Biochemist: How does a nanobody grip a site made largely of loops, where exposed backbone and methionines lie among charged side chains? The target is a bacterial C_GCAxxG_C_C family protein.

Target sequence: MSRISLGDEKHKKGYSCSQAVACVFCDEMGLDEETVFKLTEGFGAGMADMQGVCGALSGAAMVIGMKNSTANLGQPDSKAATMKTVRELVAKFRDMNGSTICKDLKGMETGKVLRSCPGCIEDAIKLTEEALAKMEE

Starting nanobody: QGQLVESGGGLVQPGGSLRLSCADAGDHFELNYMAWYRQAPGKERELVARISFEGTPEYADFVKGRFTISRDNAKSTLYLQMNSLKPEDTAMYYCARHDGVGDGELYWGQGTRVTVSA

The predicted pose of the binder on its target:
Amino acid sequence: MSRISLGDEKHKKGYSCSQAVACVFCDEMGLDEETVFKLTEGFGAGMADMQGVCGALSGAAMVIGMKNSTANLGQPDSKAATMKTVRELVAKFRDMNGSTICKDLKGMETGKVLRSCPGCIEDAIKLTEEALAKMEE
Amino acid sequence: QGQLVESGGGLVQPGGSLRLSCADAGDHFELNYMAWYRQAPGKERELVARISFEGTPEYADFVKGRFTISRDNAKSTLYLQMNSLKPEDTAMYYCARHDGVGDGELYWGQGTRVTVSA
Repeated sequence: MSRISLGDEKHKKGYSCSQAVACVFCDEMGLDEETVFKLTEGFGAGMADMQGVCGALSGAAMVIGMKNSTANLGQPDSKAATMKTVRELVAKFRDMNGSTICKDLKGMETGKVLRSCPGCIEDAIKLTEEALAKMEE
Repeated sequence: QGQLVESGGGLVQPGGSLRLSCADAGDHFELNYMAWYRQAPGKERELVARISFEGTPEYADFVKGRFTISRDNAKSTLYLQMNSLKPEDTAMYYCARHDGVGDGELYWGQGTRVTVSA
């Protein structure tokens, strides 16, 4: 089963966008699903009030952070590289969908949906797979 | 996915009042963002008012204090009190829901017709 299909199944079970995206990358993150599920729960619906970034992107950012960070707590040294990868992913998502903000994507002001929640999850999973593949080069 | 059912539309004279209701059969009504939209013949659907789960209303500029959006969480019902109605308020009025625990997905009711004419 693809990560996209698995993410769709989890979302239908009641996972948020952030949970559905991140939890299909537990193998890459080196974390158990329960931990990832808990960590990402608060990012759904644009951090709960639709005013923030799409939860699917928040989930993707968490995956990239877990994969790329050196966790050098004494002398942090991986932030620039991590944020460069996330910035590229976010830019691609914005180009595809016209916004990265939950309320815009769901048409809160206009009644016109730019991208559905399943669509946002699919897009974020694809972009995360691309980012991870590029990091292995 | 709960259904949204609007009621309260009808024919009214200019200057009159109507109260629209929207029953939300979904779960967790108190966490949802709720809104009223309208669509006049040949026009695009437009926001009339919205109300956050905290009860904070926001109105389109054309409302100009004539309409009041409210919610009754105990009855899972959204309201639109429409006063000082004008012929240009004639439209199909739609209840809309953004699921507060469903990642903000937008759901629509079937609409209720409001006609303002002499």

Structural biologist: The structures and every effect on binding here are computed predictions, not measurements. Numbering runs sequentially along each chain, without an antibody scheme. Each mutation is made in the running best, initially this nanobody.

Biochemist: Which way does His98 to Ile, in CDR3, shift affinity?

Structural biologist: Downward; predicted affinity drops sharply. The histidine rests against the target's Met50, Lys106 and Met108. With isoleucine no reliable complex emerges, so a branched aliphatic group may be a poor substitute for the flat, polar ring.

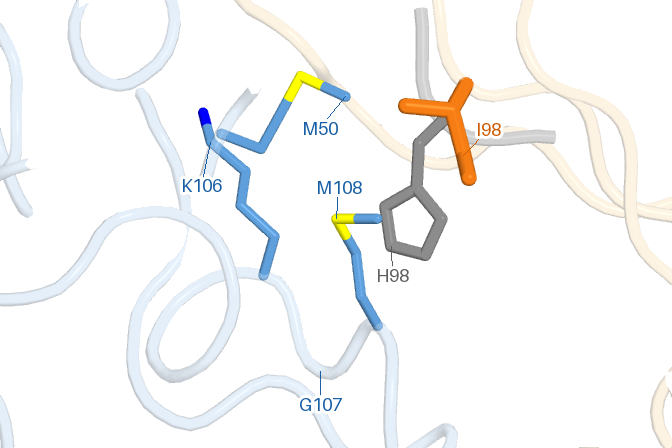
His98 to Ile, with the old side chain gray, the new one orange, and target Met50, Lys106 and Met108 blue. Throughout, dashed lines are the polar contacts of just the one model drawn; the text counts only contacts that most of the models share.

Biochemist: What's the verdict on Gly104 to Ile?

Structural biologist: Unfavorable: much weaker predicted binding. This CDR3 glycine just grazes target Ala45, Met50 and Lys106, and the mutant cannot be placed with confidence. There may be no room for a bulky side chain.

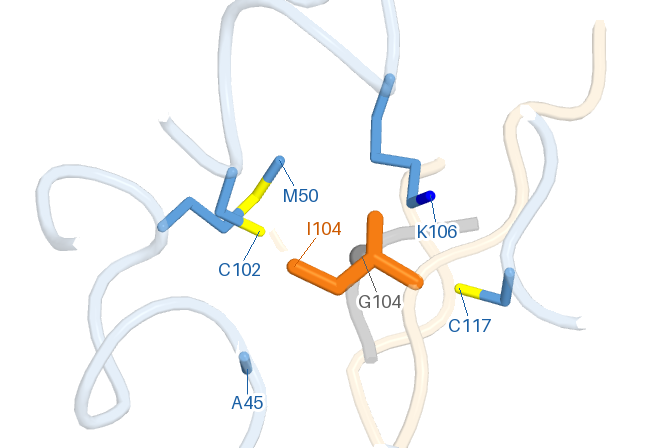
Gly104 to Ile, beside target Ala45, Met50 and Lys106.

Biochemist: Would I regret ordering Gly102 to Asp?

Structural biologist: Not really; predicted binding is about unchanged. This CDR3 glycine brushes target Cys117, and aspartate brushes His11 as well. Binder Phe53 also settles against target Asp49, but without evident benefit, so the mutation is not kept.

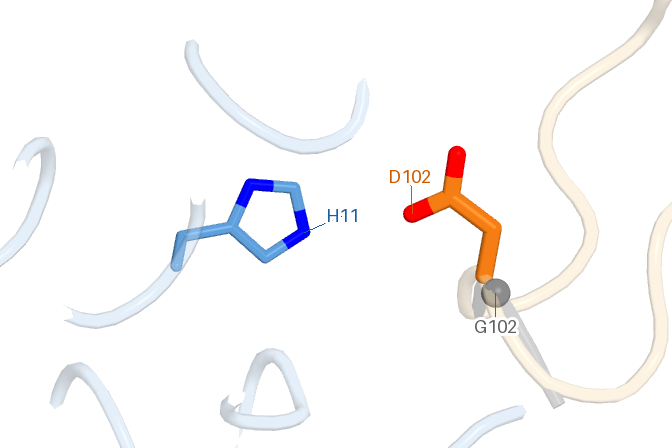
Gly102 to Asp, near target His11.

Biochemist: Would His98 to Leu bind less well than the running best?

Structural biologist: Yes, far less well, by prediction. No dependable arrangement replaces the ring's packing on target Met50, Lys106 and Met108. Taken with isoleucine, this suggests that hydrophobicity alone is insufficient here.

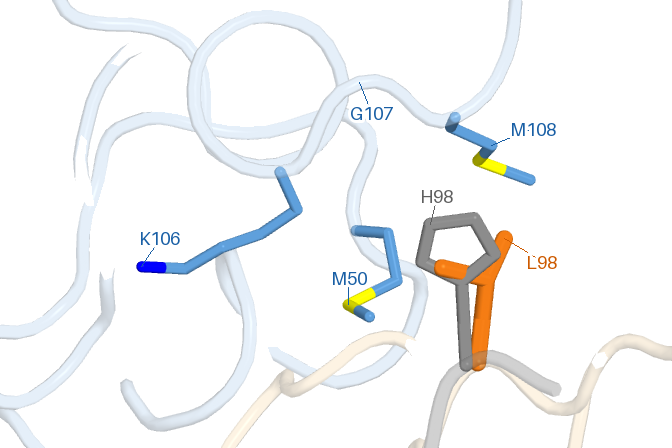
His98 to Leu, beside target Met50, Lys106 and Met108.

Biochemist: Where does Leu106 to Phe send affinity?

Structural biologist: Steeply down, in the model. This CDR3 leucine lies against target Gly111 and Val113, whereas the mutant's placement is uncertain. A larger, rigid ring may not fit against that loop.

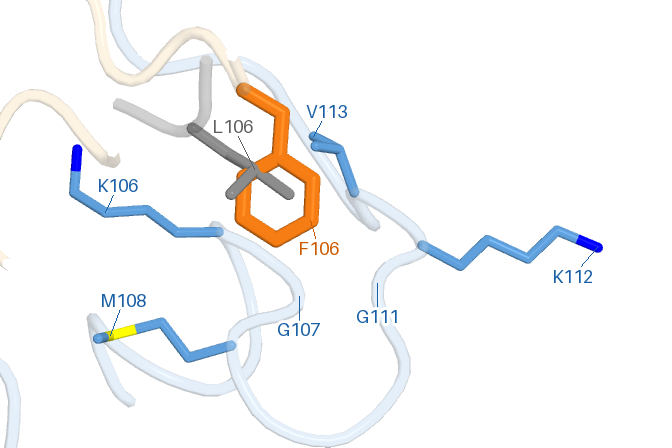
Leu106 to Phe, with target Gly111, Lys112 and Val113.

Biochemist: What's the call on Asp103 to Tyr?

Structural biologist: Unfavorable: binding is expected to be far weaker. In CDR3, the aspartate hydrogen-bonds to target His11 and the backbone of Cys17 and Ala45, while nestling against Ser16 and Cys17. Tyrosine yields no trustworthy complex, plausibly because it cannot reproduce that compact polar fit.

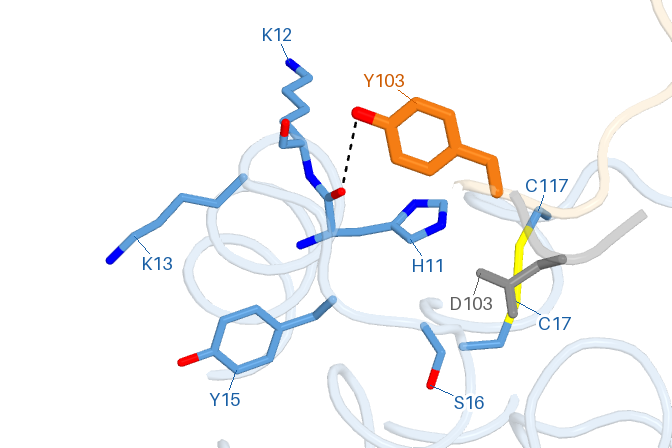
Asp103 to Tyr, with target His11, Ser16 and Cys17.

Biochemist: Is Leu106 to Asn an order I'd regret?

Structural biologist: Probably; modelled binding gets much worse, with no clear docking. Asparagine is close to leucine in size but polar, which suggests that the contact with target Gly111 and Val113 needs nonpolar character as well as shape.

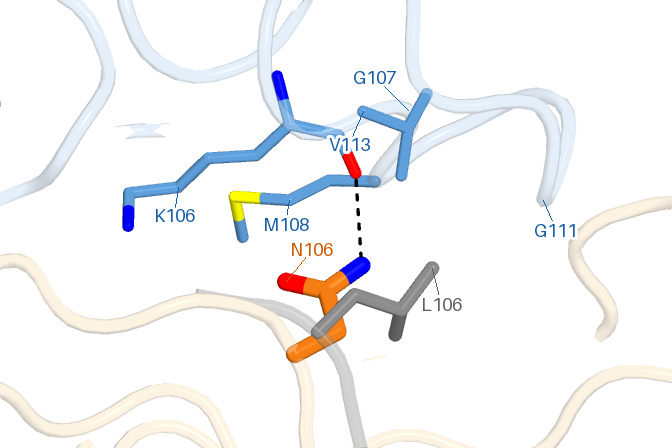
Leu106 to Asn, beside target Gly111 and Val113.

Biochemist: Would Asp103 to Ile bind less well?

Structural biologist: Yes, the predicted loss is large, and the binding geometry becomes uncertain. Isoleucine's side chain cannot make aspartate's hydrogen bonds to target His11 and the nearby backbone, a likely cause.

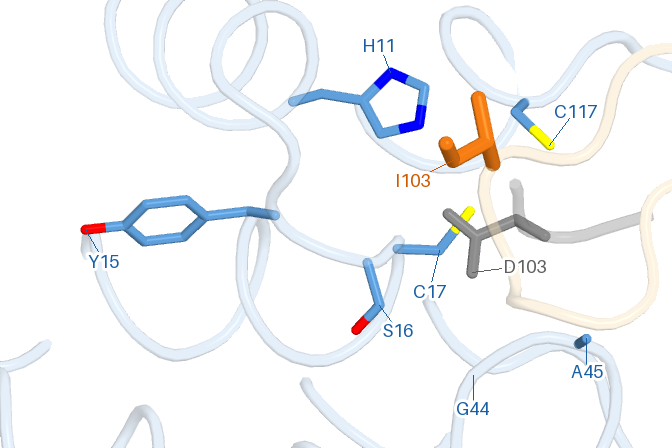
Asp103 to Ile, laid onto the earlier design's pose, with target His11, Cys17 and Ala45.

Biochemist: Predict the direction for Tyr33 to Asp, in CDR1.

Structural biologist: Downward; affinity likely falls a long way. Tyrosine covers target Asp49, Met50 and Met108 and hydrogen-bonds to the Asp49 backbone. The mutant has no convincing fit, perhaps because it removes the ring and brings negative charge toward Asp49.

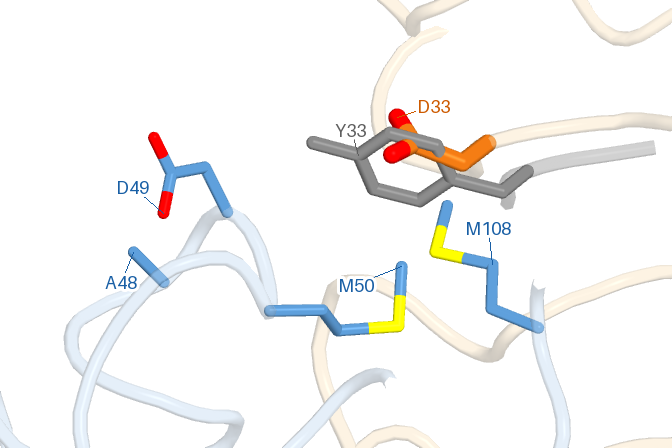
Tyr33 to Asp, with target Asp49, Met50 and Met108.

Biochemist: And the verdict on Asp103 to Met?

Structural biologist: Unfavorable: far weaker computed binding, without a credible complex. Even a flexible side chain fails to replace the aspartate, again pointing to its hydrogen bonds with target His11, Cys17 and Ala45. The starting nanobody remains the running best.

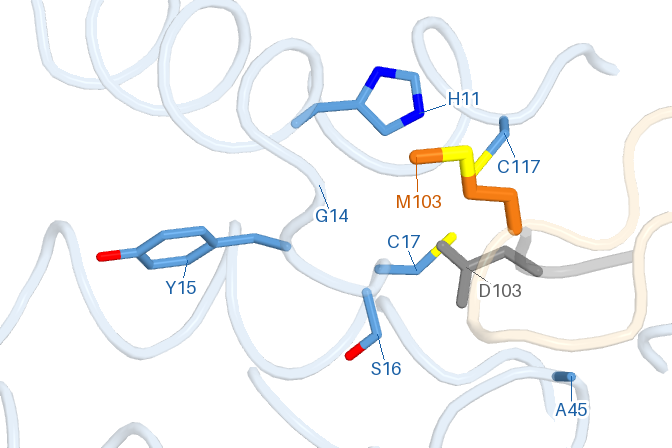
Asp103 to Met, among target His11, Cys17 and Ala45.

Biochemist: Would I regret Glu58 to Lys?

Structural biologist: No, it improves predicted binding. The CDR2 glutamate has no stable target partner, while lysine forms a salt bridge with target Glu109, which binder Arg50 already engages. Reversing the charge appears to suit this acidic spot, and the mutant becomes the running best.

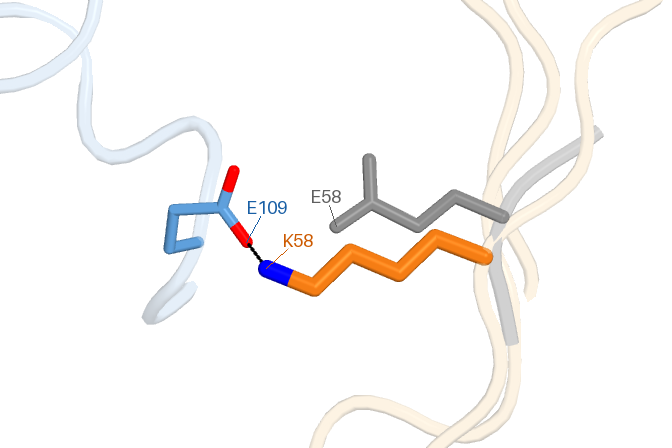
Glu58 to Lys, near target Glu109.

Biochemist: Would Gly104 to Val bind less well than that?

Structural biologist: Yes, much less well, the prediction says. Glycine's light contact with target Ala45, Met50 and Lys106 gives way to an unresolved interface. Even valine, smaller than isoleucine, may crowd the site or distort CDR3.

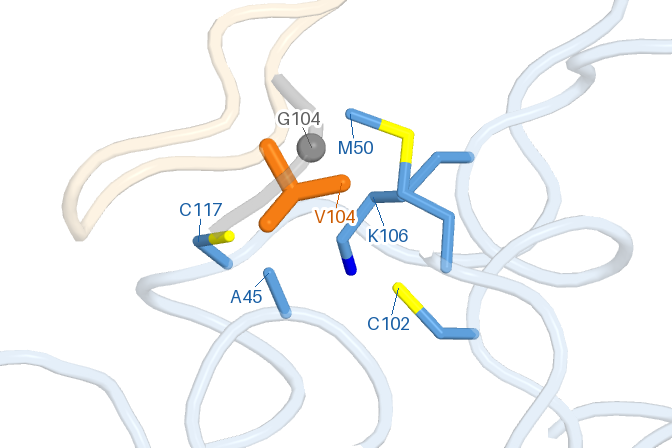
Gly104 to Val, with target Ala45, Met50 and Lys106.

Biochemist: Which way does Gly100 to Ile move affinity?

Structural biologist: Upward; affinity is expected to rise. This CDR3 glycine only skims target Ala45 and Ala48, whereas isoleucine packs against both and Met50, probably covering an underused nonpolar patch. Binder Tyr33 also gains a hydrogen bond to target Gln51. Ile100 joins Lys58 in the running best.

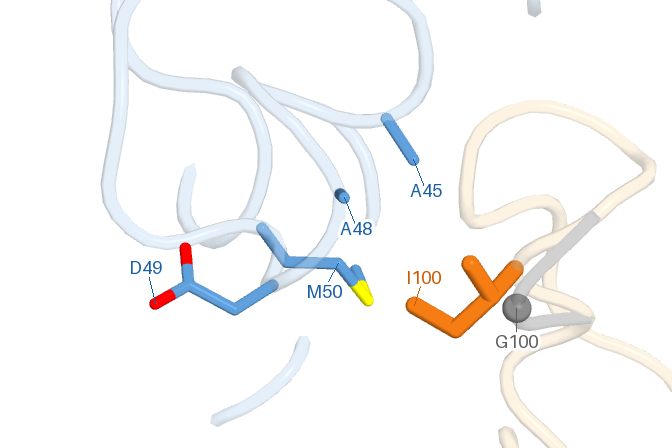
Gly100 to Ile, beside target Ala45, Ala48 and Met50.

Biochemist: How do you judge Tyr33 to Arg?

Structural biologist: Unfavorable: weaker predicted binding. Arginine still touches target Met108, but gives up tyrosine's contacts with Asp49, Met50 and Gln51. The salt bridge from binder Lys58 to target Glu109 also disappears, so the cost may extend beyond this position.

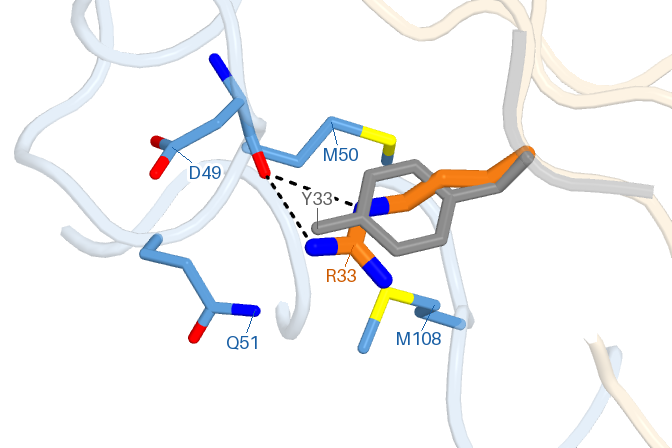
Tyr33 to Arg, with target Asp49, Met50, Gln51 and Met108.

Biochemist: Would ordering Gly104 to Gln be cause for regret?

Structural biologist: Probably; computed binding is far worse, with no settled orientation. A flexible polar side chain fares as badly as the branched ones. Either space near target Ala45, Met50 and Lys106 is tight, or the loop may need glycine's backbone freedom.

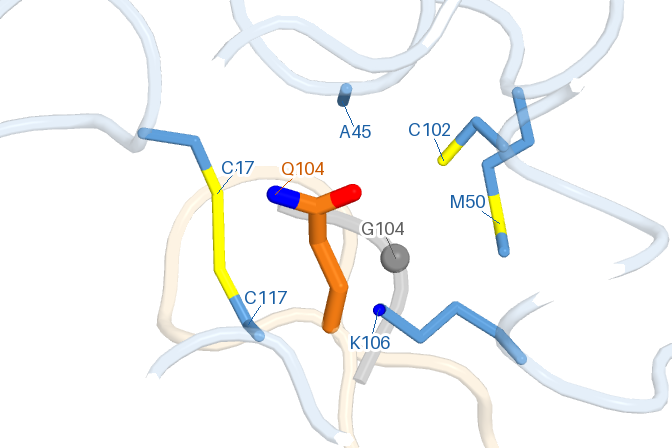
Gly104 to Gln, among target Ala45, Met50 and Lys106.

Biochemist: Would Tyr33 to Phe bind less well than the running best?

Structural biologist: No, about as well, by prediction. Phenylalanine loses the hydrogen bonds to target Asp49 and Gln51 and the Met50 contact, yet still lies against Asp49 and Met108. The ring seems to matter more than the hydroxyl. Tyrosine stays.

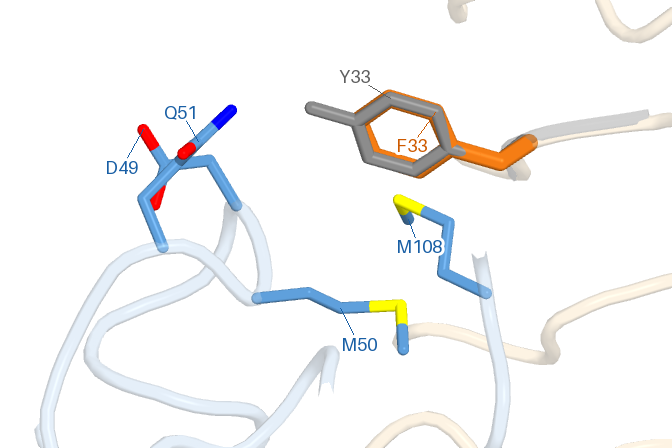
Tyr33 to Phe, with target Asp49, Met50, Gln51 and Met108.

Biochemist: In which direction does Gly102 to Arg shift affinity?

Structural biologist: Upward; modelled affinity rises, and Arg102 is carried forward. Arginine, like glycine, makes only glancing contact with target Cys117, so the contacts do not explain the gain.

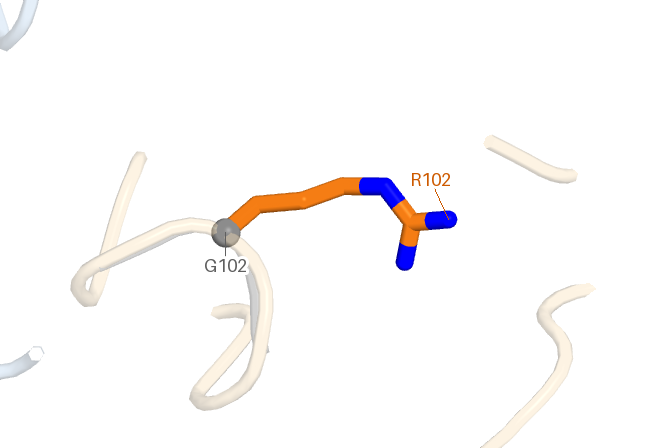
Gly102 to Arg, with no target residue close enough to be drawn.

Biochemist: What's the binding verdict on Ile100 to Thr?

Structural biologist: Unfavorable: weaker binding is expected. Threonine holds on to target Met50 but loses the packing on Ala45 and Ala48, presumably being too small and polar for this patch. Binder Asp103 regains a hydrogen bond to target His11 that the running best lacks, but that does not compensate. Isoleucine stays.

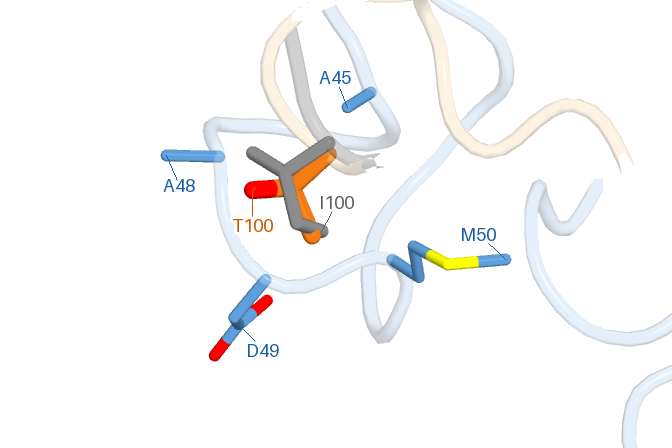
Ile100 to Thr, beside target Ala45, Ala48 and Met50.

Biochemist: Which design ranks highest overall?

Structural biologist: The one combining Glu58 to Lys, Gly100 to Ile and Gly102 to Arg. It is predicted to bind far better than the start, with a confidently modelled interface.

Its sequence: QGQLVESGGGLVQPGGSLRLSCADAGDHFELNYMAWYRQAPGKERELVARISFEGTPKYADFVKGRFTISRDNAKSTLYLQMNSLKPEDTAMYYCARHDIVRDGELYWGQGTRVTVSA

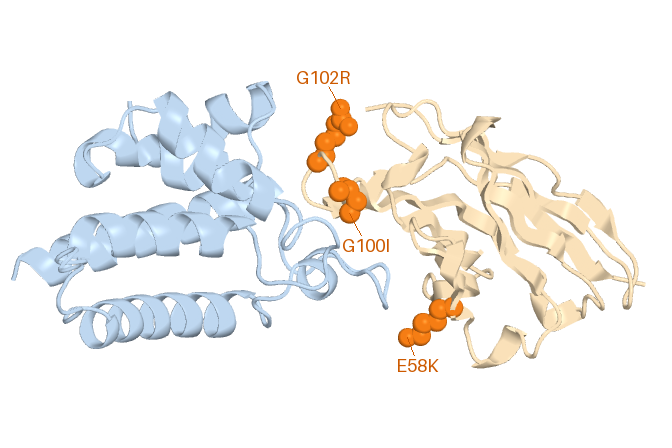
The whole final complex, with the target pale blue, the binder pale orange, and the side chains that differ from the start as orange spheres.

Biochemist: So what does this target want from a binder?

Structural biologist: The predictions favor a closely fitted CDR3: Asp103 bonding to the target backbone at Cys17 and Ala45, His98 against target Met50, Lys106 and Met108, and glycine at 104. They favor aliphatic side chains nearby, with Ile100 on target Ala45, Ala48 and Met50, and Leu106 on target Gly111 and Val113. Arginine is preferred at 102, for unclear reasons.

Outside CDR3, they favor an aromatic ring at 33 and a positive Lys58 joining Arg50 opposite target Glu109. In the framework, Tyr37 and Trp108 meet the target loop around Gly111, and Glu44 pairs with target Lys112, though no mutant tests them. The mutations to avoid, on these predictions, add bulk at 104, put hydrophobic residues at 98 or 103, swap the ring at 33 for a charge, make 100 smaller and polar, or make 106 polar or aromatic.